Mutating a minibinder against UPF0102 protein DCL49_03865

The target was UPF0102 protein DCL49_03865 from unclassified Candidatus Omnitrophota: MSRYKIDLGKSSESMAAGYLEKNGYKILECNYKSRFGEIDIIATDKRTMCFVEVKSRSSCGHGLPKEAVDRHKQHKISQSALSYIKERQLMNQSCRFDVLSVLKDTNKQSQFELIKNAFELECNYSY

The starting design was a 64-residue minibinder: DEEIEEFLELLLEVAKEFLKKAKGPKERTRMLMQIDVFIANAGMAGDPRAKKLRKKLKKLIKKR

Here is the predicted structure of the unmutated complex.
Amino acid sequence: MSRYKIDLGKSSESMAAGYLEKNGYKILECNYKSRFGEIDIIATDKRTMCFVEVKSRSSCGHGLPKEAVDRHKQHKISQSALSYIKERQLMNQSCRFDVLSVLKDTNKQSQFELIKNAFELECNYSY
Amino acid sequence: DEEIEEFLELLLEVAKEFLKKAKGPKERTRMLMQIDVFIANAGMAGDPRAKKLRKKLKKLIKKR
């Protein structure tokens, strides 16, 4: 029987993937890299393809790690998502950009806050 | 802005690839909606360059 050491340095992205799965997401890919940048997690929530940015903080900070993704990063994530969609020919699938904040607590409890459609999305599909 | 131009070129490229596969008006409408989502998520809603791209895509959809 193999024994795995408990990884106390488990990444926020690994914890985020587990949280998303428990909440009905199906993980397609982690750490996708394009020439434009990276996407932490690509997953589906029902029929929607979700590009998830993971933000993390240690337990010694205050406040939730819910700070907005700045517009430069939103741009880079959007470019990478387009690259992924082109590579996988998924242009007919609904897309969403989510943020998952992870507060890693040394006491054993991590806190998660999932914000769906977290970018400053004002989609005027009818205009 | 070179980053904006790169984004718009990629968006156009993706749309052209989609048009090779899209077979009906529902699929074309969905593509335009997705394009608008990416424009908005990049902070370019209302940007004249994004509006130009949108118009170009409408012309390409008219039988390309």

All structures and binding outcomes described here were predicted by computation, and none was measured.

The first mutant carried p.Asn41Leu in the binder's second helix, and its predicted binding was stronger than that of the starting design. Asn41 had rested against the target's Phe97 and Phe119. Leucine kept both and also reached target Ser78 and Leu121, and a nonpolar side chain probably suited this largely hydrophobic patch better than an amide did. Elsewhere, binder Glu6 met target Phe36, and binder Leu32 and Asp36 engaged target Tyr127, although binder Phe38 lost touch with Phe97. This mutant became the template, the best design so far and the basis for further mutations.

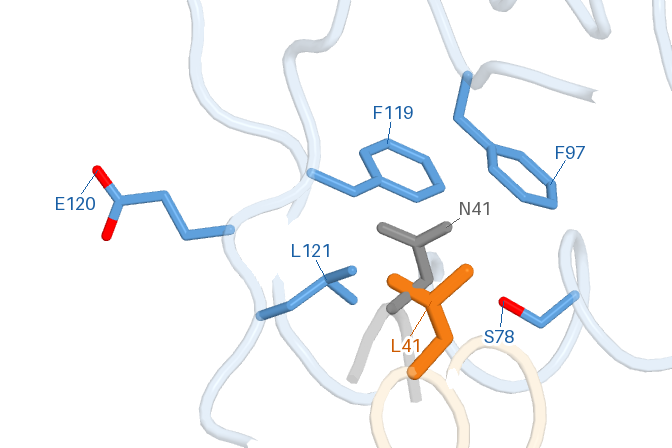
The p.Asn41Leu site, with the old side chain in gray, the new one in orange, and target Ser78, Phe97, Phe119 and Leu121 in blue. In every panel, a dashed line is a polar contact in that particular model; only those that persist from model to model count as bonds in the text.

The second mutant combined p.Leu11Gly in the first helix with p.Thr29Val and p.Phe38Tyr in the second, and it was expected to be a far weaker binder than the template. Leu11 had leaned on target Leu82, Phe38 had sat among target Ser78, Ala81, Leu82, Ile85 and Cys95, and Thr29 had only grazed target Tyr127. The mutant could not be placed reliably on the target. Glycine removes a side chain and tends to destabilize a helix, while tyrosine would bring a hydroxyl into a mostly nonpolar site. Either could have hurt, but the three mutations were not separated.

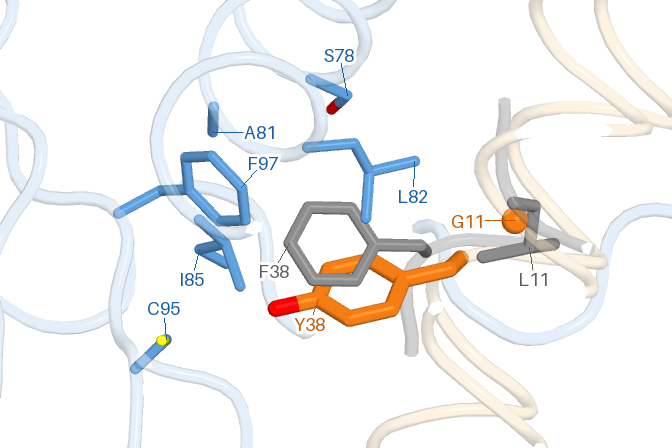
The p.Phe38Tyr and p.Leu11Gly sites with target Ser78, Ala81, Leu82, Ile85, Cys95 and Phe97.

Next, p.Phe18Arg in the first helix was predicted to diminish binding. Phe18 had lain against target Met91 and Asn92 in a loop. Arginine still touched Met91 and formed hydrogen bonds to the backbone of Met91 and Gln93. However, binder Gln34 lost its own bond to Gln93, and binder Glu17 lost its salt bridge to target Lys86. The new bonds apparently did not make up for what they displaced, and the template kept Phe18.

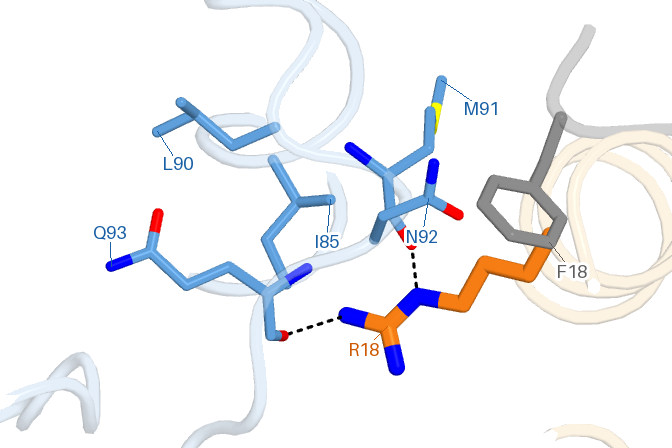
The p.Phe18Arg site with target Ile85, Leu90, Met91, Asn92 and Gln93.

With p.Glu3Arg and p.Glu17His in the first helix and p.Ala42Val in the second, predicted binding was much weaker. In the template, Glu3 and Glu17 had formed salt bridges with target Lys76 and Lys86, respectively, and Ala42 had made a backbone hydrogen bond with target His75. No dependable complex emerged for the mutant. Removing two acids that faced lysines, and reversing one charge outright, was a plausible cause, though the bulkier valine may also have contributed.

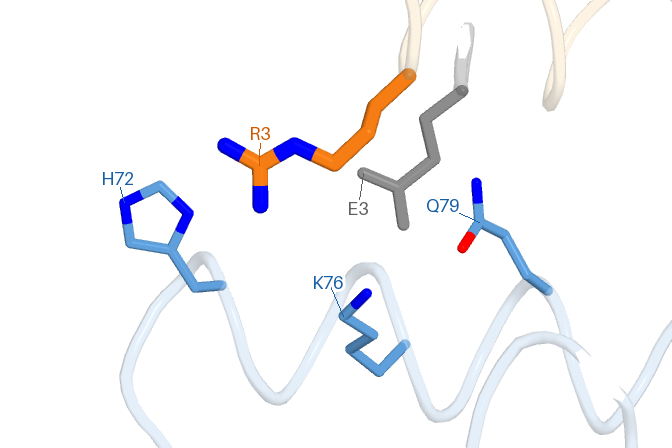
The p.Glu3Arg site with target His72, Lys76 and Gln79.

The p.Gln34Glu mutant, altered in the second helix, was expected to be a weaker binder. Gln34 had been hydrogen-bonded to the backbone of target Gln93, whereas glutamate only brushed Gln93, Ser94 and Cys95. The two side chains have nearly the same shape, but a carboxylate cannot donate a hydrogen bond as an amide can, and it was probably a poor partner for backbone carbonyls.

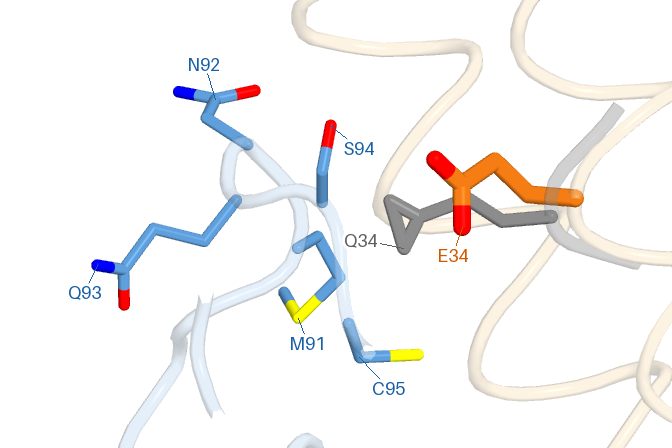
The p.Gln34Glu site with the target stretch from Met91 to Cys95.

For p.Glu13Lys in the first helix, predicted binding was far weaker. Glu13 had lain against target Lys86, and the mutant had no trustworthy bound arrangement. The simplest inference was that the new lysine put a positive charge next to another and was repelled.

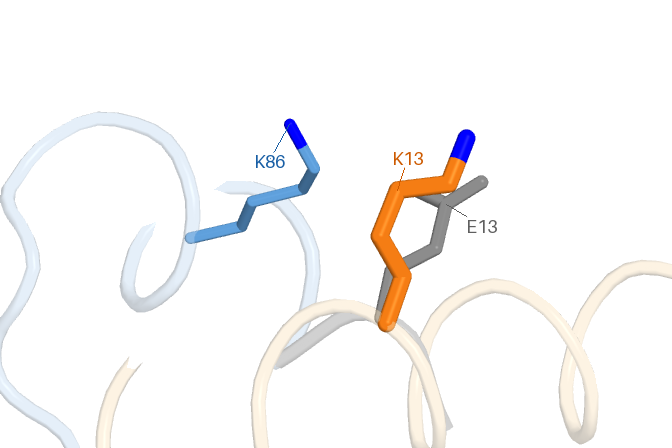
The p.Glu13Lys mutant laid onto the template's pose, with target Lys86.

Together, p.Glu3Asp, p.Gln34Asn and p.Leu41Phe left predicted binding essentially unchanged. In the first helix, Asp3 preserved the salt bridge to target Lys76 and added a hydrogen bond to His72. In the second, Asn34 bonded to the target backbone at Met91 and Cys95 as well as Gln93. Phe41 stayed on target Phe97 but exchanged Ser78, Phe119 and Leu121 for Gln74 and Ile77. Meanwhile, binder Leu10 and Glu13 lost their packing against target Lys86. Gains and losses may have cancelled, and these mutations were not carried forward.

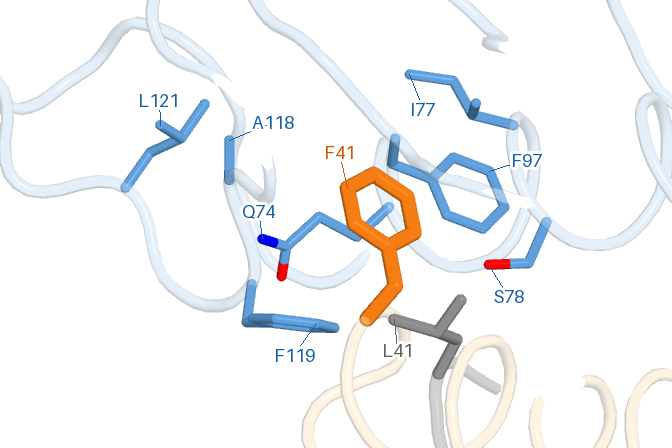
The p.Leu41Phe site with target Gln74, Ile77, Ser78, Phe97, Phe119 and Leu121.

The eighth mutant carried p.Val14Ile in the first helix, p.Lys21Asn in the connecting loop and p.Val37Arg in the second helix, a combination predicted to boost binding. Ile14 met the same target residues as valine had, Leu82, Lys86 and Met91, with a slightly larger nonpolar side chain. Asn21 gave up the lysine's hydrogen bond to target Gln89. Where Val37 had touched target Leu121, Arg37 lay against Cys95, bonded to its backbone and formed a salt bridge with Glu120. Binder Phe38 also regained target Phe97, while binder Gln34 lost its backbone bond. This comparison could not divide the credit, and all three mutations entered the template.

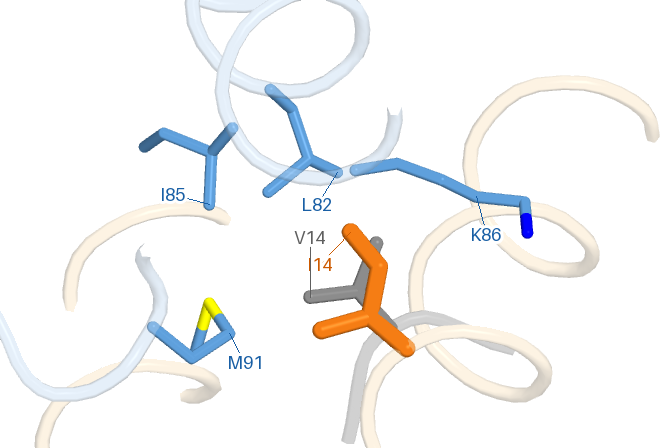
The p.Val14Ile site with target Leu82, Ile85, Lys86 and Met91.

On that template, p.Arg37Tyr gave weaker predicted binding. The ring settled against target Cys95, Phe97 and Leu121, but the arginine's backbone hydrogen bond and its salt bridge to Glu120 were gone. Binder Glu6 also lost its salt bridge to target Arg35. The polar interactions at position 37 seemed to be worth more than added hydrophobic contact, and arginine stayed.

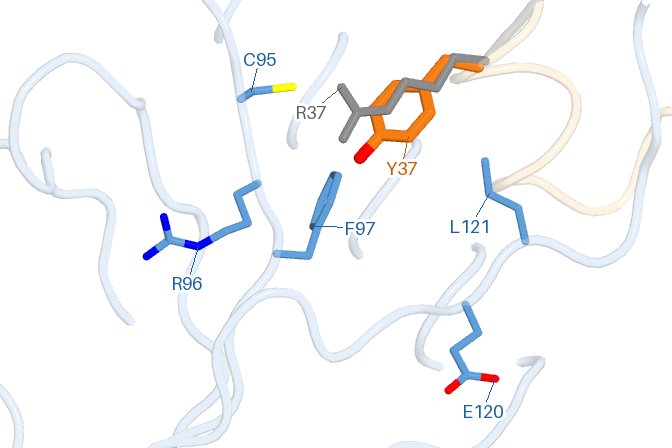
The p.Arg37Tyr site with target Cys95, Arg96, Phe97, Glu120 and Leu121.

A mutant bearing p.Glu17Ser, p.Phe18Arg and p.Gln34Glu was expected to be a much weaker binder. Ser17 traded the salt bridge with target Lys86 for contact with Met91 and a hydrogen bond to Asn92. Arg18 replaced the phenylalanine's contact on target Asn92 with bonds to the Met91 and Gln93 backbone, and position 34 hardly reached the target either before or after. Binder Phe7, Leu10 and Ile14 lost target Phe36, Ser83 and Lys86, respectively. Two of these mutations had each been unfavorable on the earlier template, so their costs may have added up, while the serine's share remained unknown.

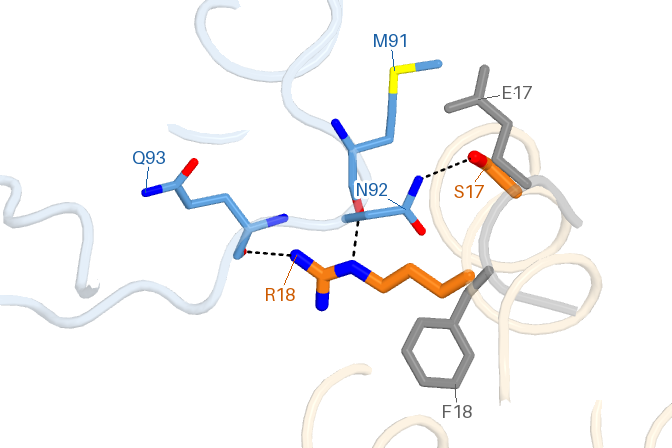
The p.Phe18Arg and p.Glu17Ser sites, with the template laid onto the mutant's pose beside target Met91, Asn92 and Gln93.

Then came p.Glu6Asp and p.Leu10Ile in the first helix with p.Lys23His in the loop, and predicted binding was far stronger. Asp6 kept the salt bridge to target Arg35 and the contact with Phe36, and now also nestled against Arg35. Ile10 touched the same target residues as leucine had: Phe36, Leu82, Ser83 and Lys86. Neither residue at position 23 engaged the target consistently. Elsewhere, binder Met31 reached target Met91, binder Met44 reached target Gln79, and binder Leu41 gained a backbone hydrogen bond with target Ser78, while binder Glu17 lost its salt bridge and Phe18 left target Asn92. The helices may have seated a little differently, but the contacts did not clearly explain so large a gain or single out a mutation. This mutant became the template.

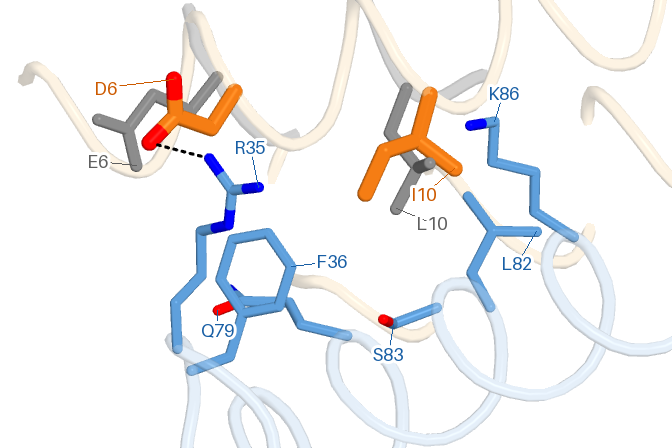
The p.Leu10Ile and p.Glu6Asp sites with target Arg35, Phe36, Gln79, Leu82, Ser83 and Lys86.

Made alone on the new template, p.Phe18Arg was predicted to diminish binding greatly. Phe18 now had no persistent contact with the target, and arginine once more bonded to the backbone of target Met91 and Gln93. The binder shifted, breaking the salt bridge from its Glu3 to target Lys76 and separating its Asp6 and Ile14 from target Phe36 and Lys86. Arginine may have drawn the first helix out of position, or phenylalanine may have been supporting the binder's own fold.

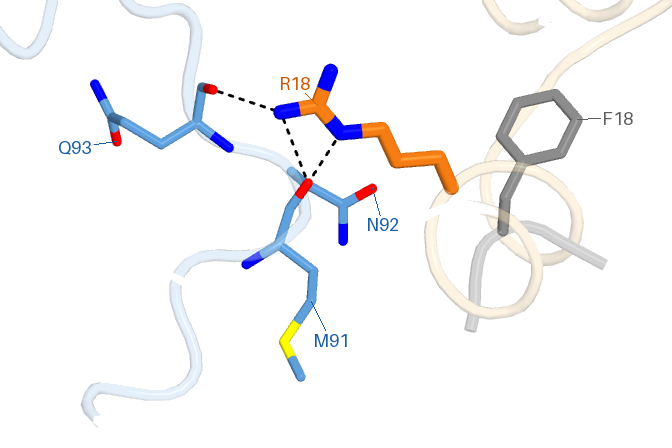
The p.Phe18Arg site, with the template laid onto the mutant's pose beside target Met91, Asn92 and Gln93.

The mutation p.Ile14Val restored the starting residue, and predicted binding was weaker. Valine still touched target Leu82, Lys86 and Met91, but binder Ile10, Met31 and Phe38 lost target Ser83, Met91 and Ala81, respectively. Isoleucine's extra carbon probably helped to seat the surrounding interface, which suggested that it had also contributed to the eighth mutant's gain.

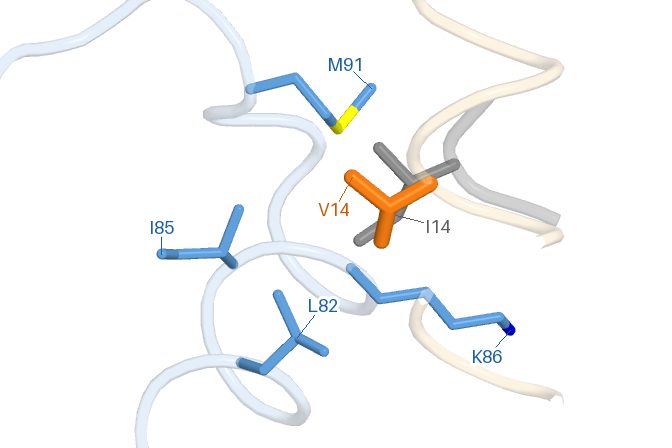
The p.Ile14Val site with target Leu82, Ile85, Lys86 and Met91.

With p.Phe38Ile in the second helix, the design was expected to be a far weaker binder. Phe38 had occupied a site formed by Ala81, Leu82 and Ile85 on a target helix and Cys95 and Phe97 on a target strand. The mutant's position on the target was left uncertain. Isoleucine is hydrophobic too, so the size and flat shape of the ring were likely what mattered.

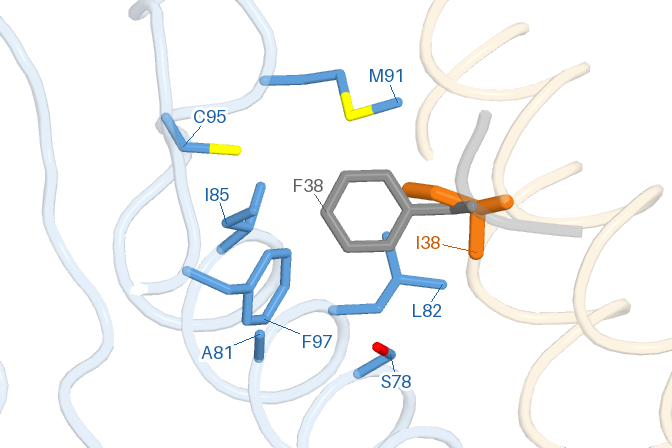
The p.Phe38Ile mutant laid onto the template's pose, with target Ala81, Leu82, Ile85, Cys95 and Phe97.

In the first helix, p.Glu13Leu was predicted to diminish binding sharply. Glu13 had both lain against target Lys86 and formed a salt bridge with it, and no convincing complex was obtained with leucine. Since a neutral replacement fared badly, as the positive one had, the negative charge itself appeared to be important.

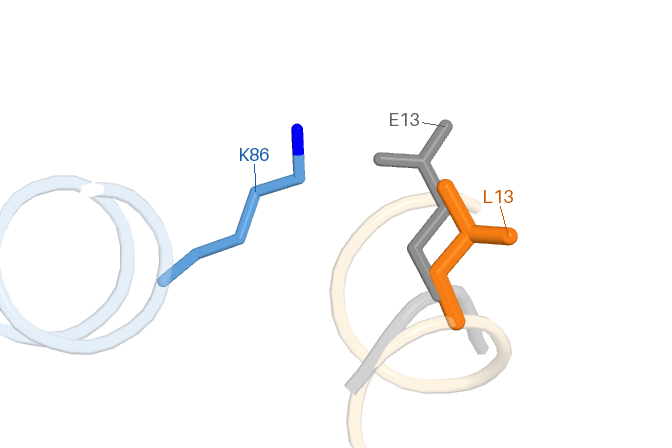
The p.Glu13Leu mutant laid onto the template's pose, with target Lys86.

For p.Asp36Ser in the second helix, predicted binding was much weaker. Asp36 had touched only Tyr127, the target's C-terminal residue, and the mutant could not be positioned with any certainty. That contact hardly explained so large a loss. The aspartate may also have stabilized the binder itself, but this was conjecture.

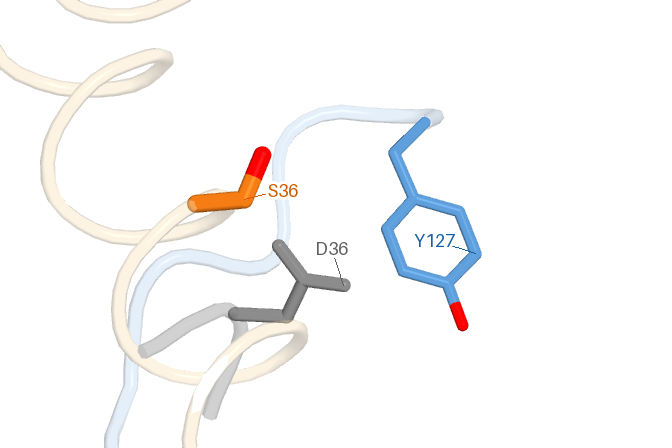
The p.Asp36Ser site with target Tyr127.

The best design overall was the eleventh mutant, which carried p.Glu6Asp, p.Leu10Ile, p.Val14Ile, p.Lys21Asn, p.Lys23His, p.Val37Arg and p.Asn41Leu. It was expected to be a far stronger binder than the starting design, and its interface was predicted with confidence.

Its sequence was: DEEIEDFLEILLEIAKEFLKNAHGPKERTRMLMQIDRFIALAGMAGDPRAKKLRKKLKKLIKKR

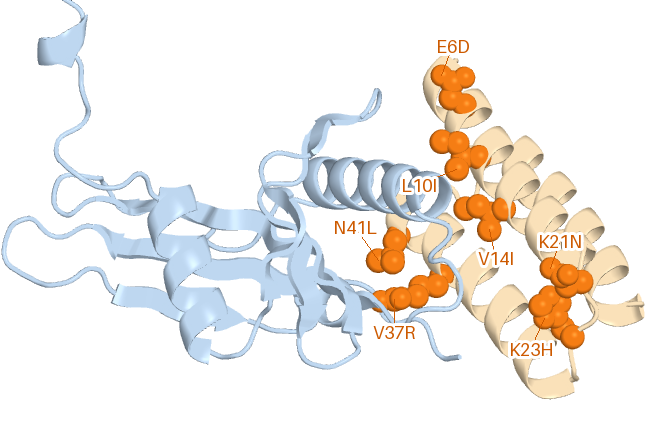
The whole final complex, with the target in pale blue, the binder in pale orange, and side chains that differ from the start as orange spheres.

Against this target, the predictions favored a hydrophobic center built around target Leu82 and extending to Phe36, Met91 and Phe97. Binder Phe7, Ile10, Leu11 and Ile14 supplied it from the first helix, and Phe38 and Leu41 from the second. Side-chain fit counted: phenylalanine was strongly preferred to isoleucine at position 38, isoleucine to valine at 14, and leucine to asparagine at 41.

Around that center, the predictions favored acidic residues at binder positions 3, 6 and 13, facing target Lys76, Arg35 and Lys86, with the clearest evidence for Glu13. They also favored arginine over tyrosine at 37, where it could bond to the backbone of target Cys95, an amide over an acid at 34, and keeping Asp36 and Phe18. The changes to avoid were a positive or nonpolar residue at 13, a smaller branched residue at 38, and arginine at 18, whose new hydrogen bonds came each time with lost contacts elsewhere and weaker predicted binding.